Researcher: The target is a DUF6922 domain-containing protein from the Parcubacteria group: MKQTREGASKKQLPEMFRPFLWWAKWEDIDIKEDKEDIIVSAINEGTLDHWRWLINTYGKETIRKVLEKRLATEFHPESRSLAKLIFSISNFQHARKGVH

The starting minibinder is: NLSDDFLDLLSDKKSLLKFFDELYNEAAKNGGGEEDLRRLFRRFVRMMVQRSGASDEKEKEILEEFDEEMKEDVDKDKVRDFIMKALNQ

In silico complex, binder last:
Amino acid sequence: MKQTREGASKKQLPEMFRPFLWWAKWEDIDIKEDKEDIIVSAINEGTLDHWRWLINTYGKETIRKVLEKRLATEFHPESRSLAKLIFSISNFQHARKGVH
Amino acid sequence: NLSDDFLDLLSDKKSLLKFFDELYNEAAKNGGGEEDLRRLFRRFVRMMVQRSGASDEKEKEILEEFDEEMKEDVDKDKVRDFIMKALNQ
Repeated sequence: MKQTREGASKKQLPEMFRPFLWWAKWEDIDIKEDKEDIIVSAINEGTLDHWRWLINTYGKETIRKVLEKRLATEFHPESRSLAKLIFSISNFQHARKGVH
Repeated sequence: NLSDDFLDLLSDKKSLLKFFDELYNEAAKNGGGEEDLRRLFRRFVRMMVQRSGASDEKEKEILEEFDEEMKEDVDKDKVRDFIMKALNQ
């Protein structure tokens, strides 16, 4: 009945993330594989401590790149306002202008 | 850089008020309605209260007070005054 193998388990996500990561089974969340979903969720729902953890773990540039490639509609309007100032986001991805 | 000031949220009230002013202007520039501003600053207050080490019970009390004070309208001076009051608790 033992499901956990003695593998090289990466760092576990701090328990403070658990309240807003209901989209996956907590024990299965992988900091590397689920990076973008963790970032989006924490930007939308997290506290300063969540944002600090993201920066320490992924780095500000990685976070900025994730945020800049994601569509603006994935973020609450208030989350976009905060993230724009904190991560120096020039523009969130919106619908294209429709021209080439 | 505003990101360092925000993440540090120390007892430097001037840096906090500068960040608040810029956040308000950014949100208002996007044509946000009162509900969007209420949600933004409720979240901002929550982040600050949690950063200050307040208990879950204290956080809940502060947020309920925010909701009551902002239920009719949201304006910059009301929010600013609320933030300063919450930090002194």

Modeller: All structures and binding outcomes here are predictions, unsupported by any experiment.

Researcher: How does the binder fare with L23E+R43Y?

Modeller: L23, in helix 2, rests against target S81, L82 and L85. R43, in helix 3, hydrogen-bonds to target S79 and the backbone of I43 and G46. The pair is predicted to diminish binding sharply, so the starting design remains our template. The variant has no reliable pose; burying a charge or losing arginine's bonds could each be responsible.

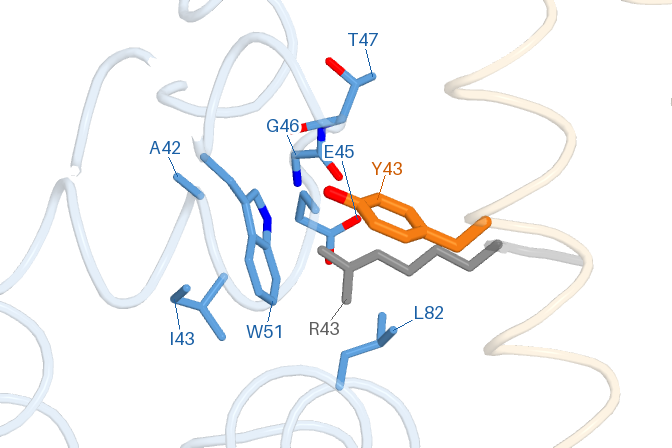
R43Y is overlaid on the template's pose near target I43, G46 and W51, with the old side chain gray, the new one orange and target residues blue. These views use one predicted model apiece and draw its polar contacts as dashes; the text follows the consensus of the predictions, so the two can differ.

Researcher: What about R43H+Q50Y+R51Y, all in helix 3?

Modeller: Beyond R43's bonding site, Q50 contacts target T47, while R51 meets target L48 near the like-charged R52. This variant is expected to be a far weaker binder. It cannot be placed with confidence. Histidine probably lacks arginine's reach, though the tyrosines may contribute.

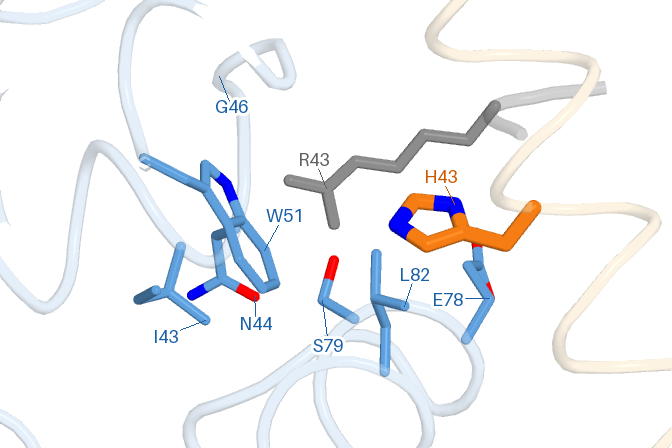
R43H is shown with target I43, G46 and S79.

Researcher: And F19Y in helix 2?

Modeller: F19 sits against target L82, L85 and I86. The mutation is computed to be unfavorable. The pose becomes uncertain, perhaps because this hydrophobic patch offers the added hydroxyl no partner.

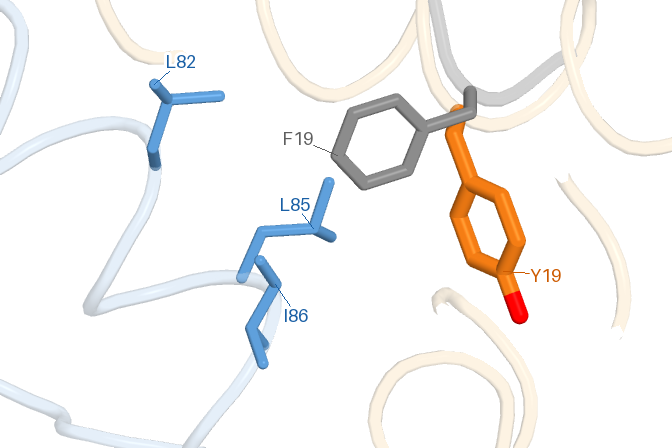
F19Y is shown with target L82, L85 and I86.

Researcher: What does R46D do?

Modeller: R46, in helix 3, only grazes target E45. Predicted binding is about unchanged, and the template stays. Aspartate makes no lasting contact, and binder S3 loses its hydrogen bond to target K60, suggesting that neither original contact matters much.

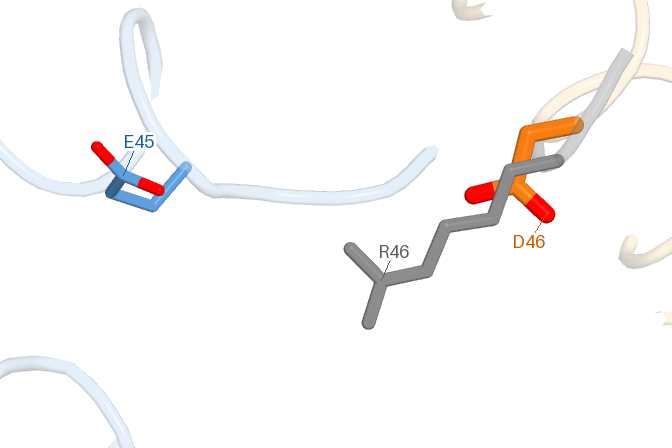
R46D is shown beside target E45.

Researcher: And R43N alone?

Modeller: This replaces only the arginine bonded to target I43, G46 and S79. It is predicted to destabilize the complex severely. No dependable pose emerges. Asparagine can donate hydrogen bonds, so the site probably also needs arginine's length or charged tip.

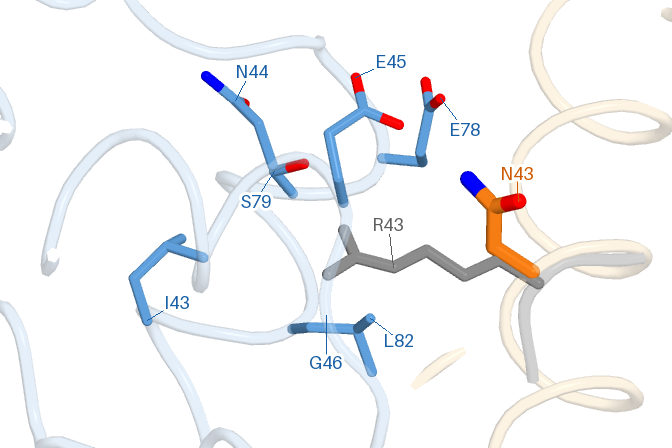
R43N is overlaid on the template's pose near target I43, G46 and S79.

Researcher: What happens with M47F?

Modeller: M47, in helix 3, lies among target T47, L48, W51 and L82. The mutation is predicted to boost binding and enters the template. Phenylalanine keeps those neighbors, and its rigid ring may fill the largely hydrophobic site better. Binder Q50 gains a hydrogen bond to target L48's backbone, while target K60 trades its bond with binder S3 for a salt bridge with binder D5.

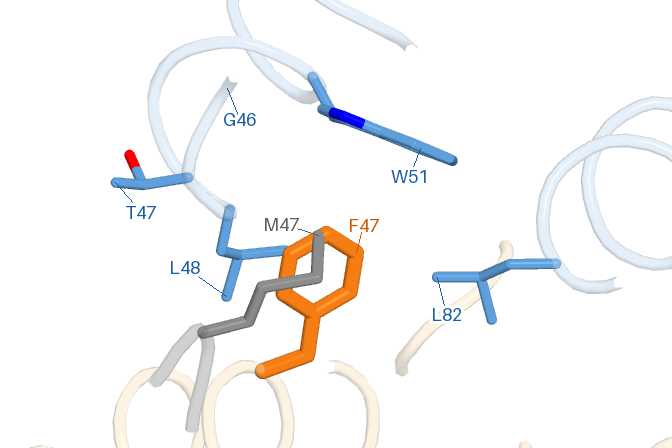
M47F is shown among target T47, L48, W51 and L82.

Researcher: How about F19D+R43E?

Modeller: F19 covers target L82, L85 and I86, while R43 makes its hydrogen bonds and leans on target W51 and L82. The pair is computed to be highly unfavorable. The binder's placement is unresolved, but carboxylates plausibly suit neither a hydrophobic patch nor backbone carbonyls.

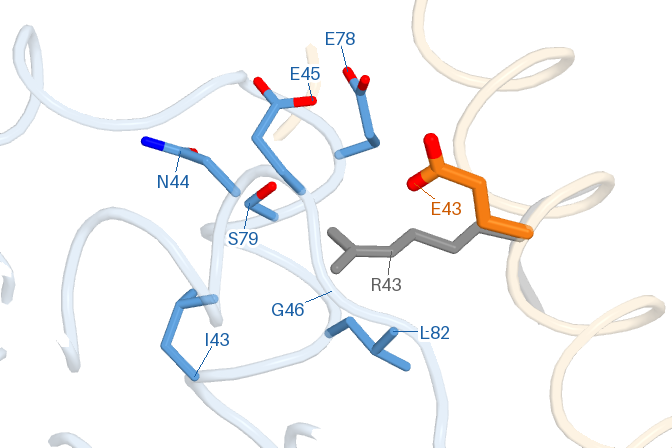
R43E is overlaid on the template's pose near target I43, G46, E78 and S79.

Researcher: And L7F in helix 1?

Modeller: In this template, L7 just brushes target L48 and R52. The mutation is computed to be neutral and is not kept. The ring reaches target L48, W51, R52 and I55, but binder D5 loses its salt bridge, possibly offsetting that.

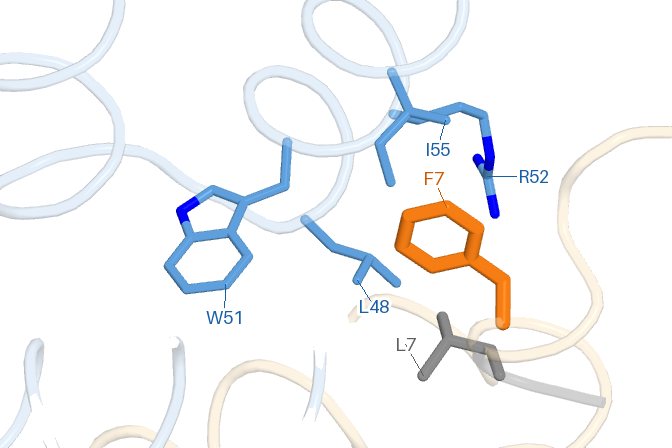
L7F is shown with target L48, W51, R52 and I55.

Researcher: What about N1S+L7F+G32L?

Modeller: Loop residues N1 and G32 have no persistent contacts, and L7 skims target L48 and R52. This variant is expected to be a stronger binder and becomes the template. S1 stays free, F7 meets target L48, R52 and I55, and L32 lightly touches target P77, E78 and S81. Binder L10 replaces F6 against target L48, and binder E26 reaches target L85. Since L7F alone is neutral, the other mutations or the combination presumably matter.

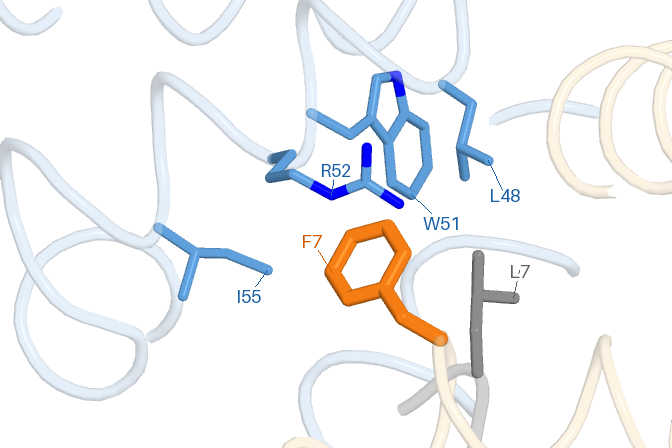
L7F is shown near target L48, R52 and I55.

Researcher: What does E26Q+D36E+E64D do?

Modeller: E26, in helix 2, contacts target S81 and L85 and forms a salt bridge with target K84. D36, in helix 3, touches target P77 near the like-charged E78. E64, in helix 4, has no regular target partner. The set is predicted to diminish binding. Q26 retains only target L85, E36 keeps target P77, D64 stays free, and binder L10 leaves target L48. Losing the salt bridge to K84 with nothing to replace it is a plausible cause.

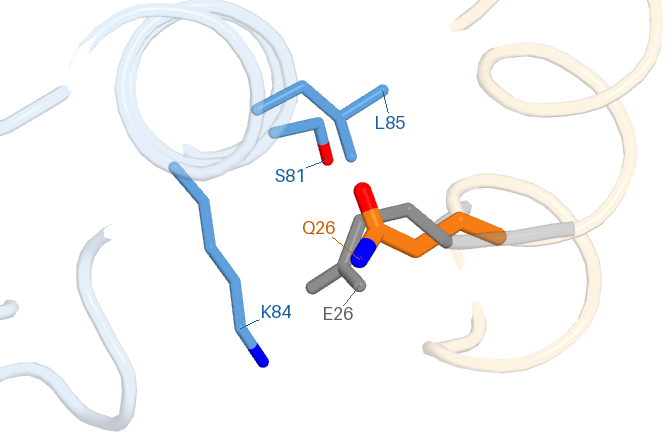
E26Q is shown with target S81, K84 and L85.

Researcher: And L32V+F47I+Q50M?

Modeller: L32 skims target P77, E78 and S81. F47 nestles among target T47, L48, W51 and L82, and Q50 bonds to target L48's backbone. These mutations are predicted to destabilize the complex greatly. There is no trustworthy pose to inspect, but branched isoleucine may fit the ring's site poorly, and methionine cannot reproduce glutamine's hydrogen bond.

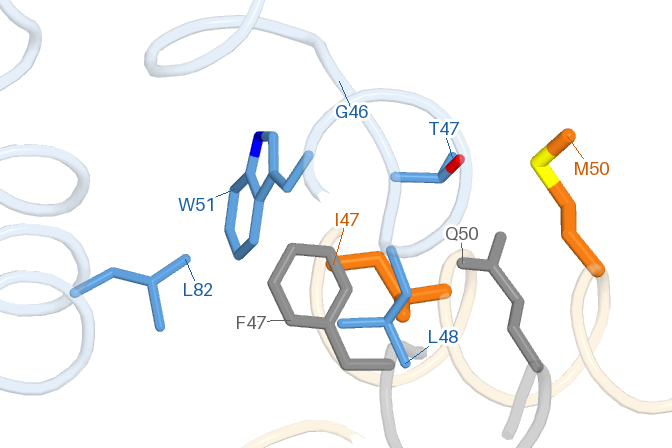
F47I and Q50M are shown with target T47, L48, W51 and L82.

Researcher: How does N30D+D36E fare?

Modeller: N30, in helix 2, only grazes target S81 and K84, while D36 sits on target P77 near E78. The pair is computed to be favorable and joins the template. D30 hydrogen-bonds to target S81 and forms a salt bridge with target K84. E36 keeps target P77 without the close approach to E78, which gains a salt bridge with binder R39 and contact with binder L32. Better charge matching probably helps, though neither mutation is isolated.

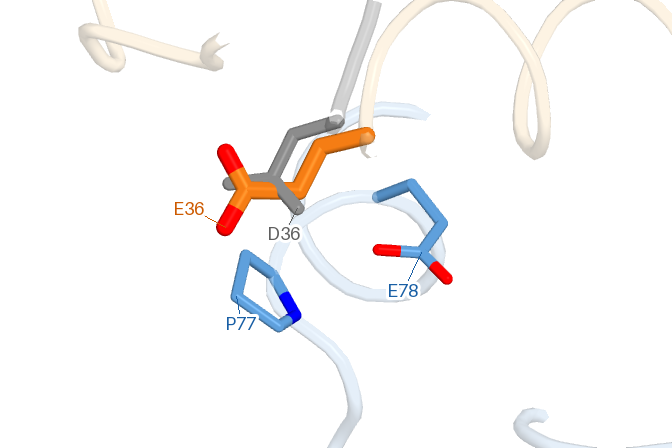
D36E is shown beside target P77 and E78.

Researcher: What about L2Y+S3A in helix 1?

Modeller: Neither residue consistently touches the target in this template. The variant is expected to bind about equally well and is not adopted. Y2 reaches target L85 and I86, while A3 contacts target K60 and F87 and bonds backbone to backbone with I86. Binder F19 also regains target I86. These added contacts do not explain the flat outcome.

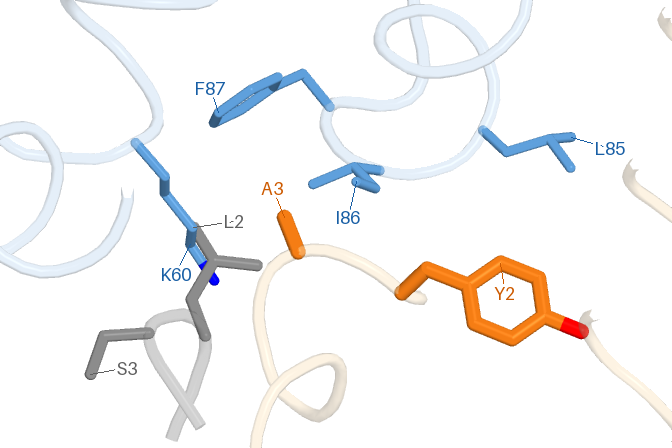
L2Y and S3A are shown near target K60, L85, I86 and F87, with the template overlaid on the new pose.

Researcher: And E22A+L23V+R46I?

Modeller: E22, in helix 2, brushes target L85, L23 rests on target L82 and L85, and R46 skims target T47. This variant is expected to be a weaker binder. A22 and V23 keep those partners, and I46 settles against target T47. Despite gains elsewhere, including a salt bridge from binder D8 to target R52, binder L10 loses target L48, F19 loses target L85, and R43 loses a backbone bond to target A42. The shorter valine may unsettle the packing, but the cause is not isolated.

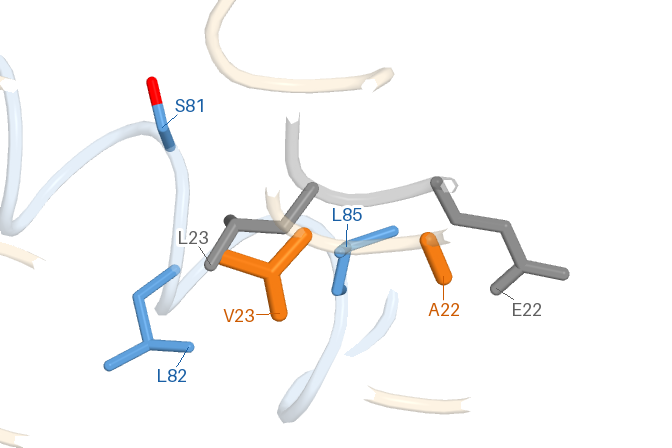
L23V and E22A are shown with target S81, L82 and L85.

Researcher: What does E22A+E26Q do?

Modeller: E22 has marginal contact with target L85, while E26 lies along target S81, K84 and L85, pairing with the lysine's charge. Predicted binding is essentially unchanged, so the template stays. Both positions keep their neighbors, but Q26 lacks the salt bridge. Binder D30 now also pairs with target K84, which may make E26's charge dispensable.

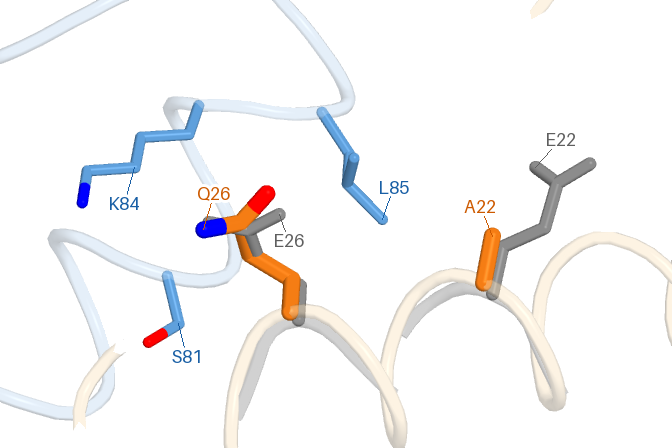
E26Q and E22A are shown with target S81, K84 and L85.

Researcher: And L23H+L40Q+R43M?

Modeller: L23 contacts target L82 and L85, and L40, in helix 3, contacts target E78. R43 leans on target W51 and bonds to target S79 and the backbone of A42, I43 and G46. The set is predicted to diminish binding greatly. The binder shifts: H23 keeps only target L85, Q40 bonds to target S81's backbone beside L82 and L85, and M43 touches target E78 and L82. Losing arginine's hydrogen bonds is a likely cause, consistent with R43N.

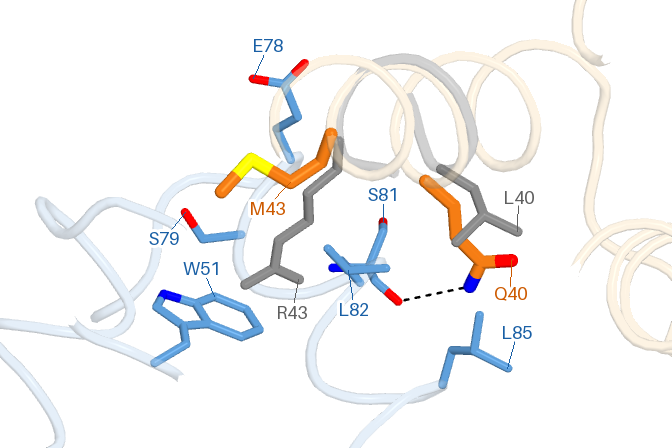
R43M and L40Q are shown near target E78, S79, S81 and L82, with the template overlaid on the new pose.

Researcher: Which design comes out best overall?

Modeller: The one carrying N1S+L7F+N30D+G32L+D36E+M47F, expected to be a far stronger binder than the start, with a confidently predicted interface: SLSDDFFDLLSDKKSLLKFFDELYNEAAKDGLGEEELRRLFRRFVRFMVQRSGASDEKEKEILEEFDEEMKEDVDKDKVRDFIMKALNQ

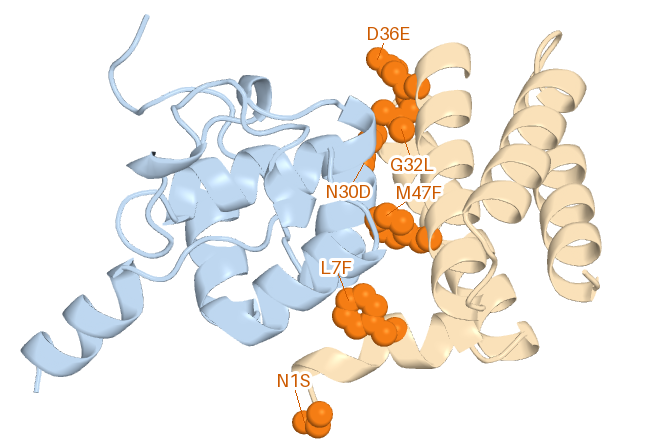
The final complex shows the target in pale blue and the binder in pale orange, with side chains that differ from the start as orange spheres.

Researcher: What does this target want from a binder?

Modeller: The predictions favor arginine at binder position 43, bonding to target S79 and the backbone of A42, I43 and G46. Around it they favor hydrophobic side chains: binder F47 against target L48, W51 and L82, and binder F19 and L23 over target L82 and L85. Binder F7 and L32 extend the contact surface, and Q50 adds a backbone bond, though none has a separately established benefit. At the rim, they favor an acidic partner for target K84, from binder D30 or E26, and binder R39 opposite target E78.

They argue against replacing R43, putting polar groups at binder position 19 and probably 23, or leaving target K84 unpaired. Extra contacts near the binder's N-terminus do not by themselves improve predicted binding.